The target is an oxidoreductase-like protein from Lasiosphaeriaceae.

Target sequence: MGLLGFFGQSEADKRATEIRTGTVAPKRAERQRCWEARDGFFACLDAHEIIDPVKDEKAAGRACAKENVKFEQDCAREWVTYFKKWRVQDIRKRARLEALQAQGATKMDVNSDFAARR

Starting nanobody, numbered sequentially along the chain: QVQLVESGGGLVQAGDSLTLSCAASGRTSSIAAMGWFRQHPGKEREFVASIVPAANITYYADSVKGRFTISRDDVKNMVYLQMNSLKPEDTAVYYCAATLDIDEAPLEDGDYYWGQGTQVTVSS

Co-folded model of the target and the binder:
Amino acid sequence: MGLLGFFGQSEADKRATEIRTGTVAPKRAERQRCWEARDGFFACLDAHEIIDPVKDEKAAGRACAKENVKFEQDCAREWVTYFKKWRVQDIRKRARLEALQAQGATKMDVNSDFAARR
Amino acid sequence: QVQLVESGGGLVQAGDSLTLSCAASGRTSSIAAMGWFRQHPGKEREFVASIVPAANITYYADSVKGRFTISRDDVKNMVYLQMNSLKPEDTAVYYCAATLDIDEAPLEDGDYYWGQGTQVTVSS
Repeated sequence: MGLLGFFGQSEADKRATEIRTGTVAPKRAERQRCWEARDGFFACLDAHEIIDPVKDEKAAGRACAKENVKFEQDCAREWVTYFKKWRVQDIRKRARLEALQAQGATKMDVNSDFAARR
Repeated sequence: QVQLVESGGGLVQAGDSLTLSCAASGRTSSIAAMGWFRQHPGKEREFVASIVPAANITYYADSVKGRFTISRDDVKNMVYLQMNSLKPEDTAVYYCAATLDIDEAPLEDGDYYWGQGTQVTVSS
């Protein structure tokens, strides 16, 4: 291992710590690693039908520990907390939207029947 | 649509303090993050500070850490940049920026809505 490579690794380790602690704004590549780790964890949760990894921490830990460790390593702590909350809100929002669309389609069919009967 | 209007710029002396304000209007409930950039003459815009309220985090460029503080008033839809211990090197046009997309936070290097800018000139 060359001397320049050794110094470069030490600076990379310092940078990674600064990102995890929220001390510096991450560049695009660093954000992409965080987003990819988030998506990997969420895909694992989806595969095990776990919606809320905080509420169901034991189930998430049994099924998706490796993915959560990578997510927590690649993202600032505040971002990890935020995205776990966001997941729950996003799933609920999509479920409400689907319910409203189904209600709208059912309401339209009933209205059409009533108009035809006169 | 989000509209941003900066204010508070001006001419000050080195060592002085100045507060910039940014008023947001339009789809303000959809704003995921806000921040400040600055542009020195003949240079590209550079990141200064950002605030992401939902994640409860603020970021600063190294050149302004300890001197500048970003804050937000959710009721007024305002973002502020408190600039202390100003230096001639802080002379620039300061732009307020916002994004509706959380994946473009923390505003360091992405596409944003921009204000018109406010000039800050720091003389020695």

Every structure, gain, loss and neutral result below was computed rather than measured.

The first variant, p.Ile102Tyr/p.Glu108Gln in the binder's CDR3, gave a predicted loss. Ile102 had rested against target Trp79, while Glu108 had touched target Ala25 and formed a salt bridge with Lys27. The substitutions enlarged one side chain and removed the other's charge, but the variant could not be placed reliably, so the cause remained open. The starting design stayed as the baseline.

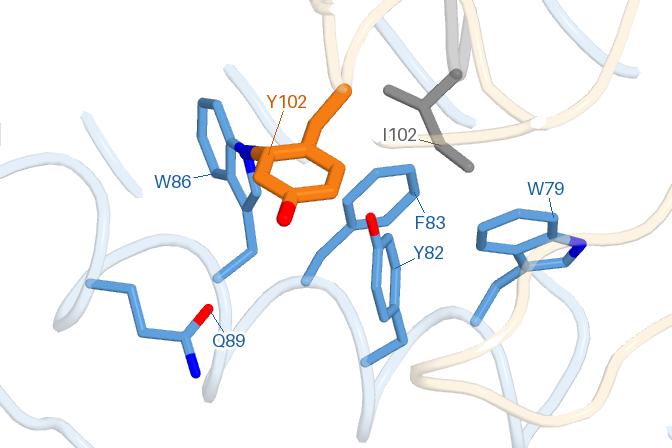
Binder p.Ile102Tyr, with the old side chain in gray, the new one in orange, and target Trp79, Tyr82, Phe83, Trp86 and Gln89 in blue. Dashes in these pictures mark polar contacts in a single prediction; the text counts only contacts that most of the models share.

The pair p.Ala55Leu/p.Pro106Leu was predicted to be neutral and was not kept. In CDR2, Leu55 retained alanine's contacts with target Trp79 and Tyr82 and also reached Glu78. In CDR3, Leu106 gave up proline's contacts with target Ala25, Pro26 and Arg31, although binder Leu107 picked up the first two. Binder Ile102 moved from target Trp79 to Trp86. The new and lost contacts may have roughly cancelled.

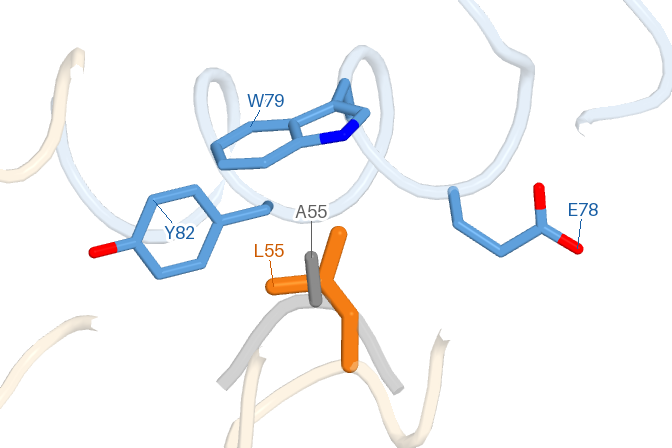
Binder p.Ala55Leu beside target Glu78, Trp79 and Tyr82.

On its own, p.Glu108Tyr was expected to reduce affinity. Tyrosine could not reproduce the salt bridge to target Lys27, and its ring may have been awkward beside that loop. No dependable binding geometry emerged to check either idea.

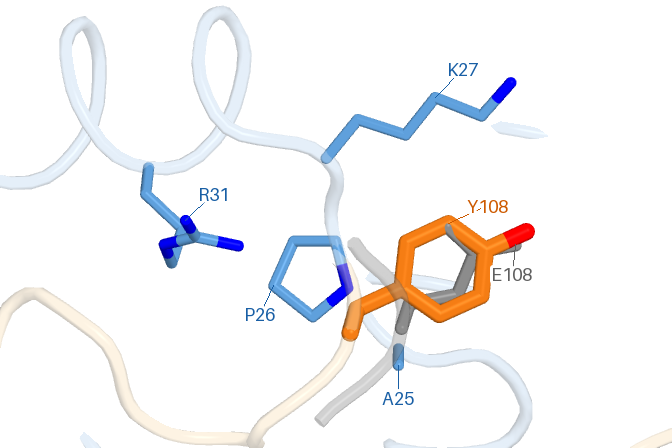
Binder p.Glu108Tyr near target Ala25, Pro26, Lys27 and Arg31.

Predicted binding was much weaker with p.Ile57Ser/p.Glu108Trp. Serine shortened a CDR2 side chain that had leaned on target Glu78, and tryptophan put a still larger ring at the position facing target Ala25 and Lys27. Either could have hurt, and the modelled complex was too uncertain to tell.

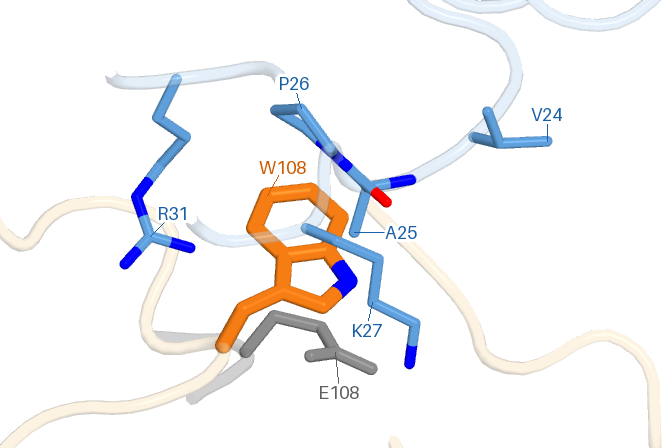
Binder p.Glu108Trp with target Val24 through Lys27 and Arg31.

The variant p.Ala55Val/p.Glu108Ser was predicted to stabilize the complex and became the baseline. Val55 added target Glu78 to the existing contacts with Trp79 and Tyr82. Ser108 lost the salt bridge but stayed against target Ala25, and it formed hydrogen bonds to the target's Pro26 backbone and to Arg31. The charge at binder position 108 was therefore dispensable in this setting. A small hydroxyl group may suit the loop better, though neither substitution was tested alone.

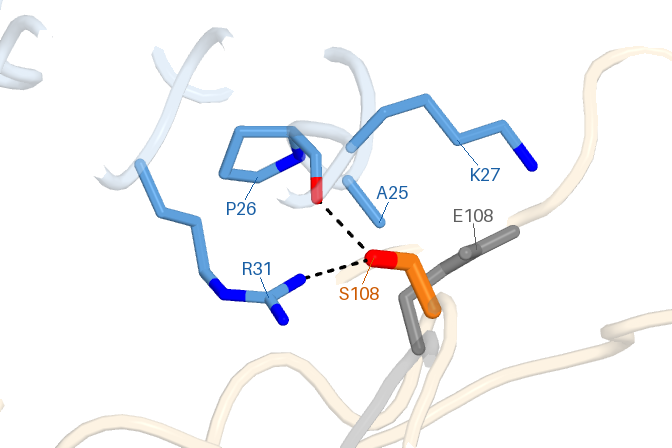
Binder p.Glu108Ser among target Ala25, Pro26, Lys27 and Arg31.

A large predicted loss followed p.Val55Ile/p.Pro106Ile. Val55 had sat against the target helix carrying Trp79, and Pro106 against target Pro26 and Arg31. Isoleucine might have crowded either site or changed the shape of CDR3, but there was no trustworthy structure to show it.

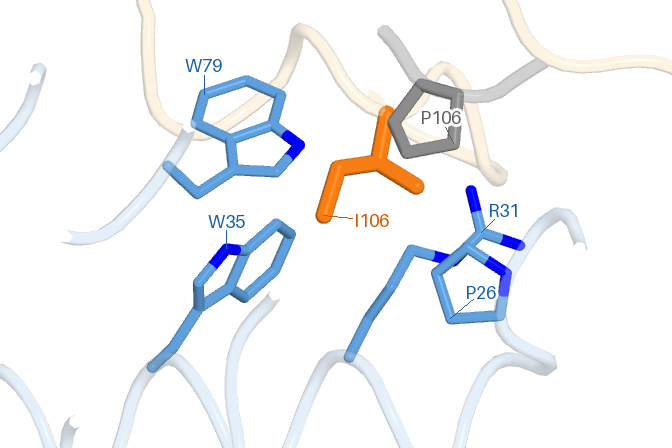
Binder p.Pro106Ile with target Pro26, Arg31, Trp35 and Trp79.

The combination p.Val55Leu/p.Asp103Trp was predicted to be strongly deleterious. In CDR3, Trp103 kept the backbone hydrogen bond to target Arg31 and the contact with Trp35, and it also reached target Arg38 and Phe83. However, Leu55 lacked valine's contact with target Glu78, binder Val52 and Ala54 came off target Trp79 and Tyr82, and Ser108 lost its bond to target Arg31. Accommodating the large ring may have cost the fit elsewhere, although leucine could share the blame.

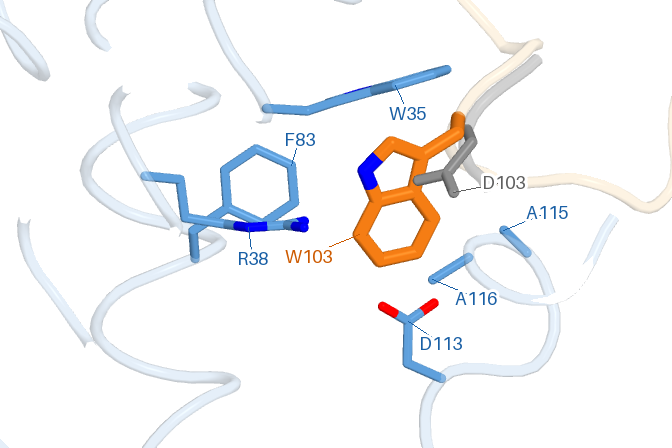
Binder p.Asp103Trp with target residues including Trp35, Arg38 and Phe83.

Next, p.Pro106Leu/p.Asp109Asn was expected to enhance affinity, and both substitutions entered the baseline. Neither new residue held a persistent target contact. Proline's packing disappeared, as did Asp109's interactions with target Arg28 and Arg31, including a salt bridge to the latter. Instead, binder Leu107 settled against target Pro26 and Arg31, and Ile102 exchanged target Trp79 for Trp86. A similar shift had accompanied Leu106 earlier, which suggests that CDR3 rearranged, but the contacts do not fully explain the gain.

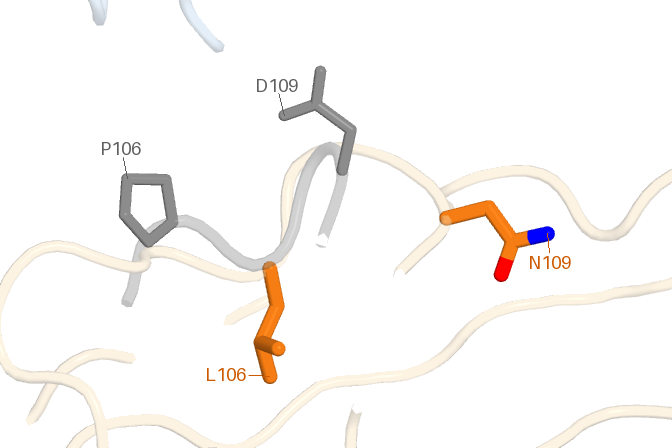
Binder p.Pro106Leu/p.Asp109Asn, with no target residue close enough to be drawn.

With p.Ala54Tyr/p.Ile102Met, predicted binding became far weaker. Ala54 in CDR2 had touched target Tyr82, and Ile102 had touched target Trp86. A bulky ring in place of a methyl group and a flexible chain in place of a branched one could each disturb that packing, though the variant's placement was unresolved.

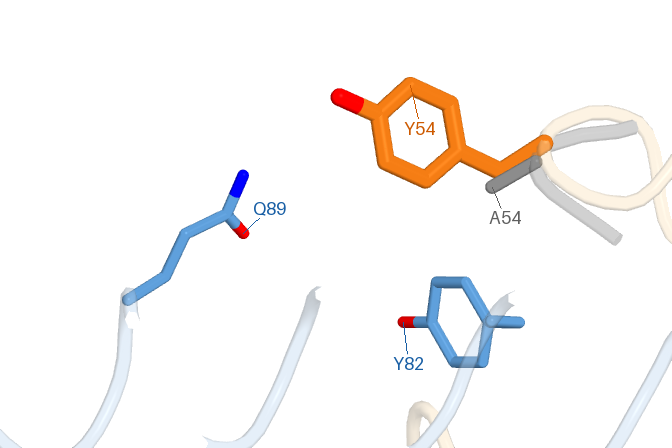
Binder p.Ala54Tyr near target Tyr82 and Gln89.

The single substitution p.Ile102Leu was predicted to destabilize the complex severely. Leu102 lay against target Trp79 and Tyr82 instead of Trp86, while binder Ala54 lost target Tyr82 and binder Asp103 stopped packing against target Trp35. Leucine and isoleucine have the same size and similar hydrophobicity, so the position of the branch probably mattered, perhaps by setting how the surrounding loop sat.

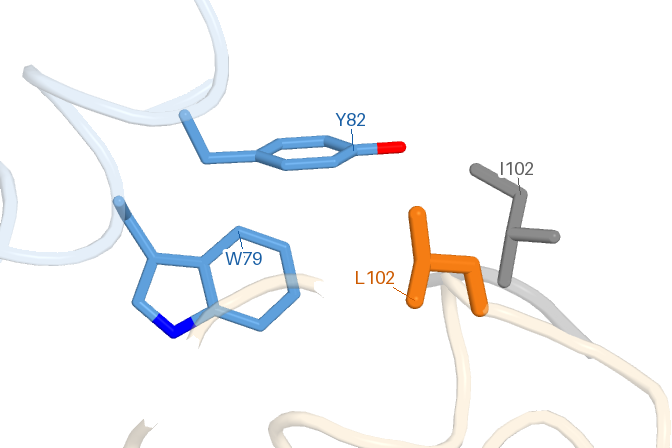
Binder p.Ile102Leu beside target Trp79 and Tyr82.

For p.Tyr59Trp/p.Asp103Ser, the result was a large predicted loss. Tyr59 in CDR2 had linked two parts of the target, lying along Val24, Ala25 and Pro26 while hydrogen bonding to Trp79. Asp103 had formed a salt bridge with target Arg38. Tryptophan lacks the hydroxyl and serine lacks the charge, so both are plausible causes, but the new contacts could not be established.

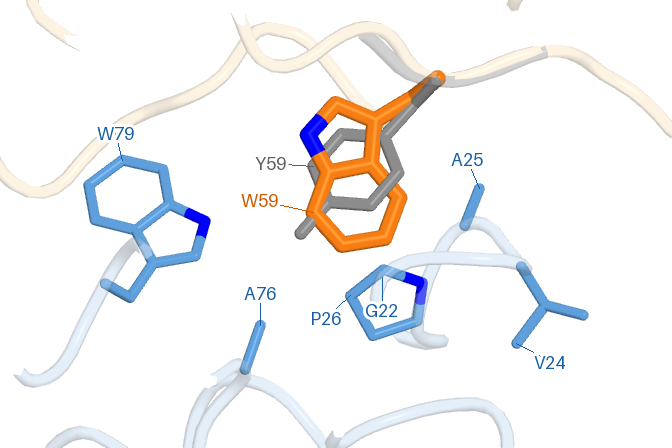
Binder p.Tyr59Trp with target Gly22, Val24, Ala25, Pro26, Ala76 and Trp79.

The variant p.Tyr59Val/p.Leu107Tyr was expected to reduce affinity sharply. Valine removed both the ring and the hydroxyl of Tyr59, while tyrosine brought a bigger, stiffer group to the position against target Pro26 and Arg31. No convincing complex was obtained, and the two effects could not be separated.

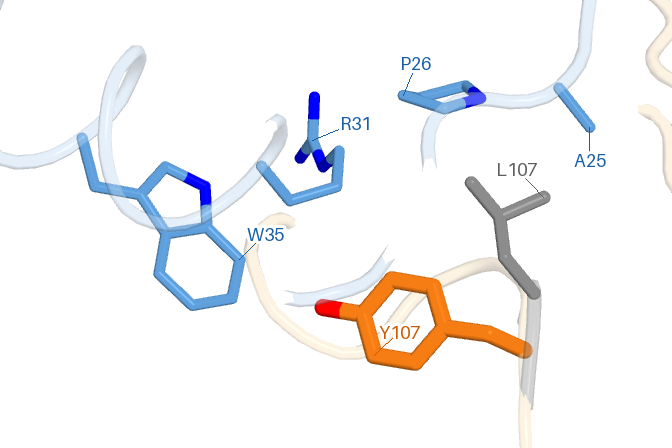
Binder p.Leu107Tyr near target Ala25, Pro26, Arg31 and Trp35.

The substitution p.Leu106Gly was predicted to be beneficial and was carried into the baseline. Leucine had made no lasting target contact, and glycine only grazed target Ala25, Pro26 and Arg31, but the binder shifted. Its Tyr59 regained target Gly22, and its Ile102 returned from target Trp86 to Trp79. Binder Asp103 traded packing against target Trp35 and the salt bridge with Arg38 for a hydrogen bond to Trp35. Glycine's small size or backbone freedom probably let its neighbors seat better.

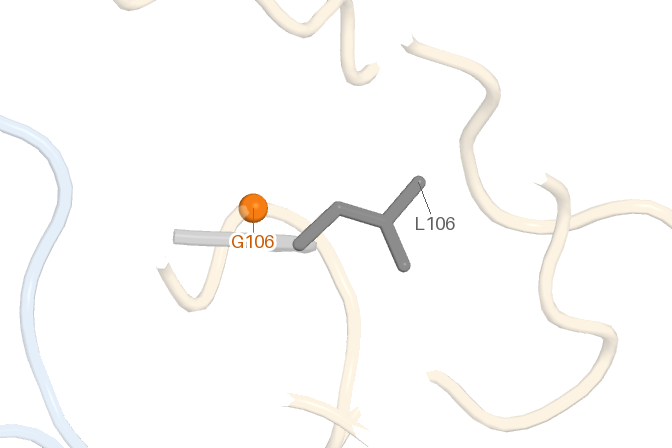
Binder p.Leu106Gly, with no target residue near enough to be shown.

Against this baseline, p.Tyr59Asp/p.Asn109His was predicted to be highly deleterious. Aspartate put a short, charged group where the aromatic ring had covered the target loop. Asn109, which by now touched target Lys27 and hydrogen bonded to the Arg28 backbone, was replaced by a ring. Either change could explain the loss, as the variant had no reliable bound arrangement.

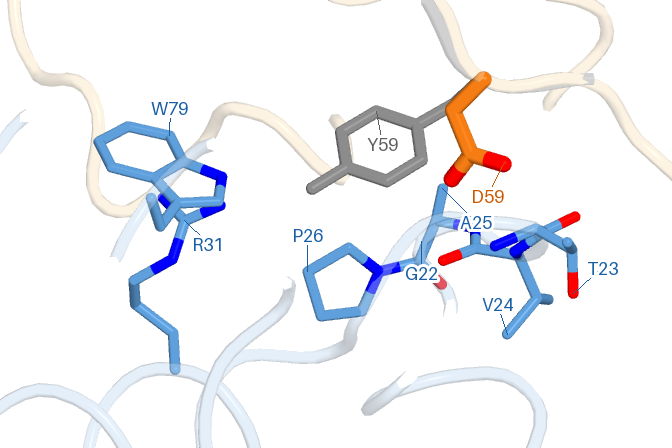
Binder p.Tyr59Asp with target Gly22 through Pro26, Arg31 and Trp79.

Predicted binding was much weaker for p.Ala54Pro/p.Asn109Arg. Ala54 had only brushed target Tyr82, but proline could have strained the CDR2 backbone. Arginine would have brought positive charge close to target Lys27 and Arg28. Both explanations are tentative because the variant's position on the target was uncertain.

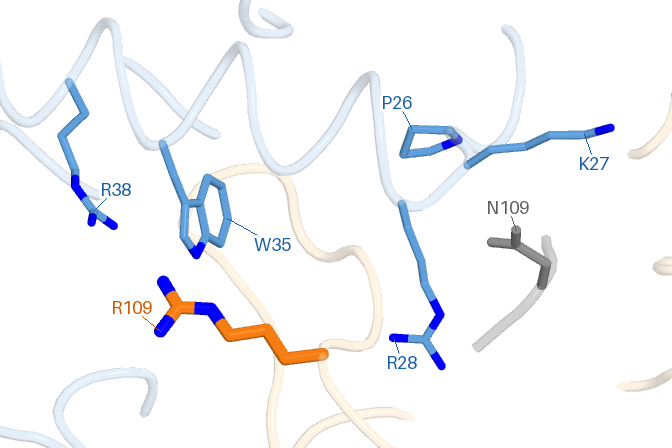
Binder p.Asn109Arg near target Pro26, Lys27, Arg28, Trp35 and Arg38.

The pair p.Ser30Ile/p.Asn109Phe produced a large predicted loss. Ser30 in CDR1 had no consistent contact with the target, whereas Asn109 had bonded to the target's Arg28 backbone. That makes the bulky, nonpolar phenylalanine the likelier cause, although it was not isolated and the model gave no dependable contacts.

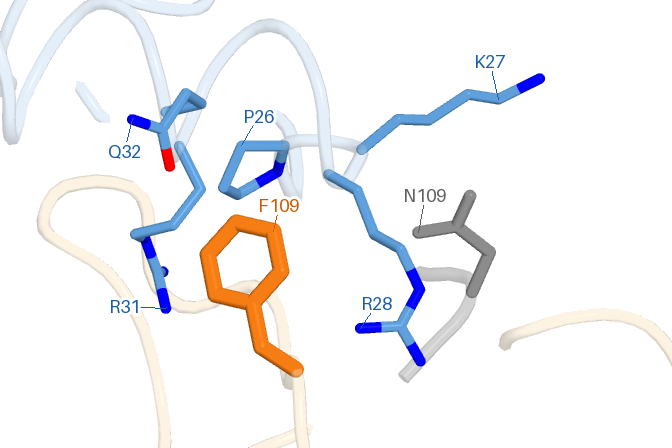
Binder p.Asn109Phe with target Pro26, Lys27, Arg28, Arg31 and Gln32.

The best design overall was p.Ala55Val/p.Pro106Gly/p.Glu108Ser/p.Asp109Asn, with far stronger predicted binding than the starting nanobody.

Final sequence: QVQLVESGGGLVQAGDSLTLSCAASGRTSSIAAMGWFRQHPGKEREFVASIVPAVNITYYADSVKGRFTISRDDVKNMVYLQMNSLKPEDTAVYYCAATLDIDEAGLSNGDYYWGQGTQVTVSS

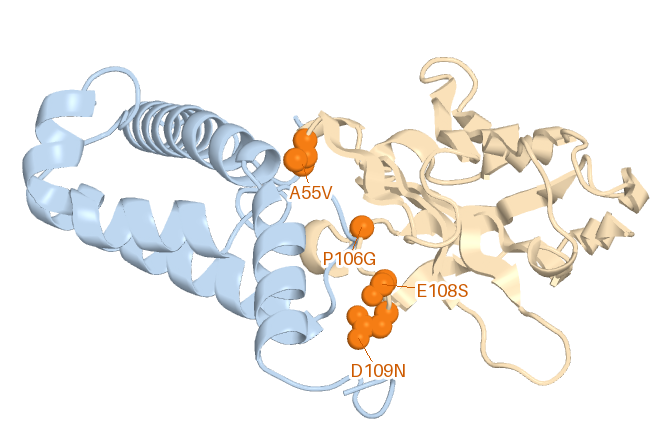
The whole final complex, with the target in pale blue, the binder in pale orange and the side chains that differ from the start as orange spheres.

The predictions favor a binder that covers both the target helix bearing Glu78, Trp79 and Tyr82 and the target loop from Gly22 to Lys27. On the helix, they favor compact hydrophobic side chains: binder Val52, Val55, Ile57 and Ile102, with even leucine poorly tolerated at 102 in the one background tested. Binder Tyr59 joined loop and helix through its ring and hydroxyl, and every variant replacing it fared much worse, although each carried a second substitution. From the framework, Phe47 touched target Ala25 and Lys65 bonded to the target's Thr23 backbone.

Near the target's basic Lys27, Arg28 and Arg31, the predictions favor glycine at binder position 106, leucine at 107 for packing, and small, neutral polar residues at 108 and 109, both of which ended up hydrogen bonded to the target backbone. Acidic residues still had a place, with binder Glu104 and Asp111 forming salt bridges to target Arg28, and binder Asp103 bonding to target Arg31 and Trp35. The results argue against aromatic residues at 108 and, less directly, against large or positive ones at 109 and added bulk at 54, 103 or 107.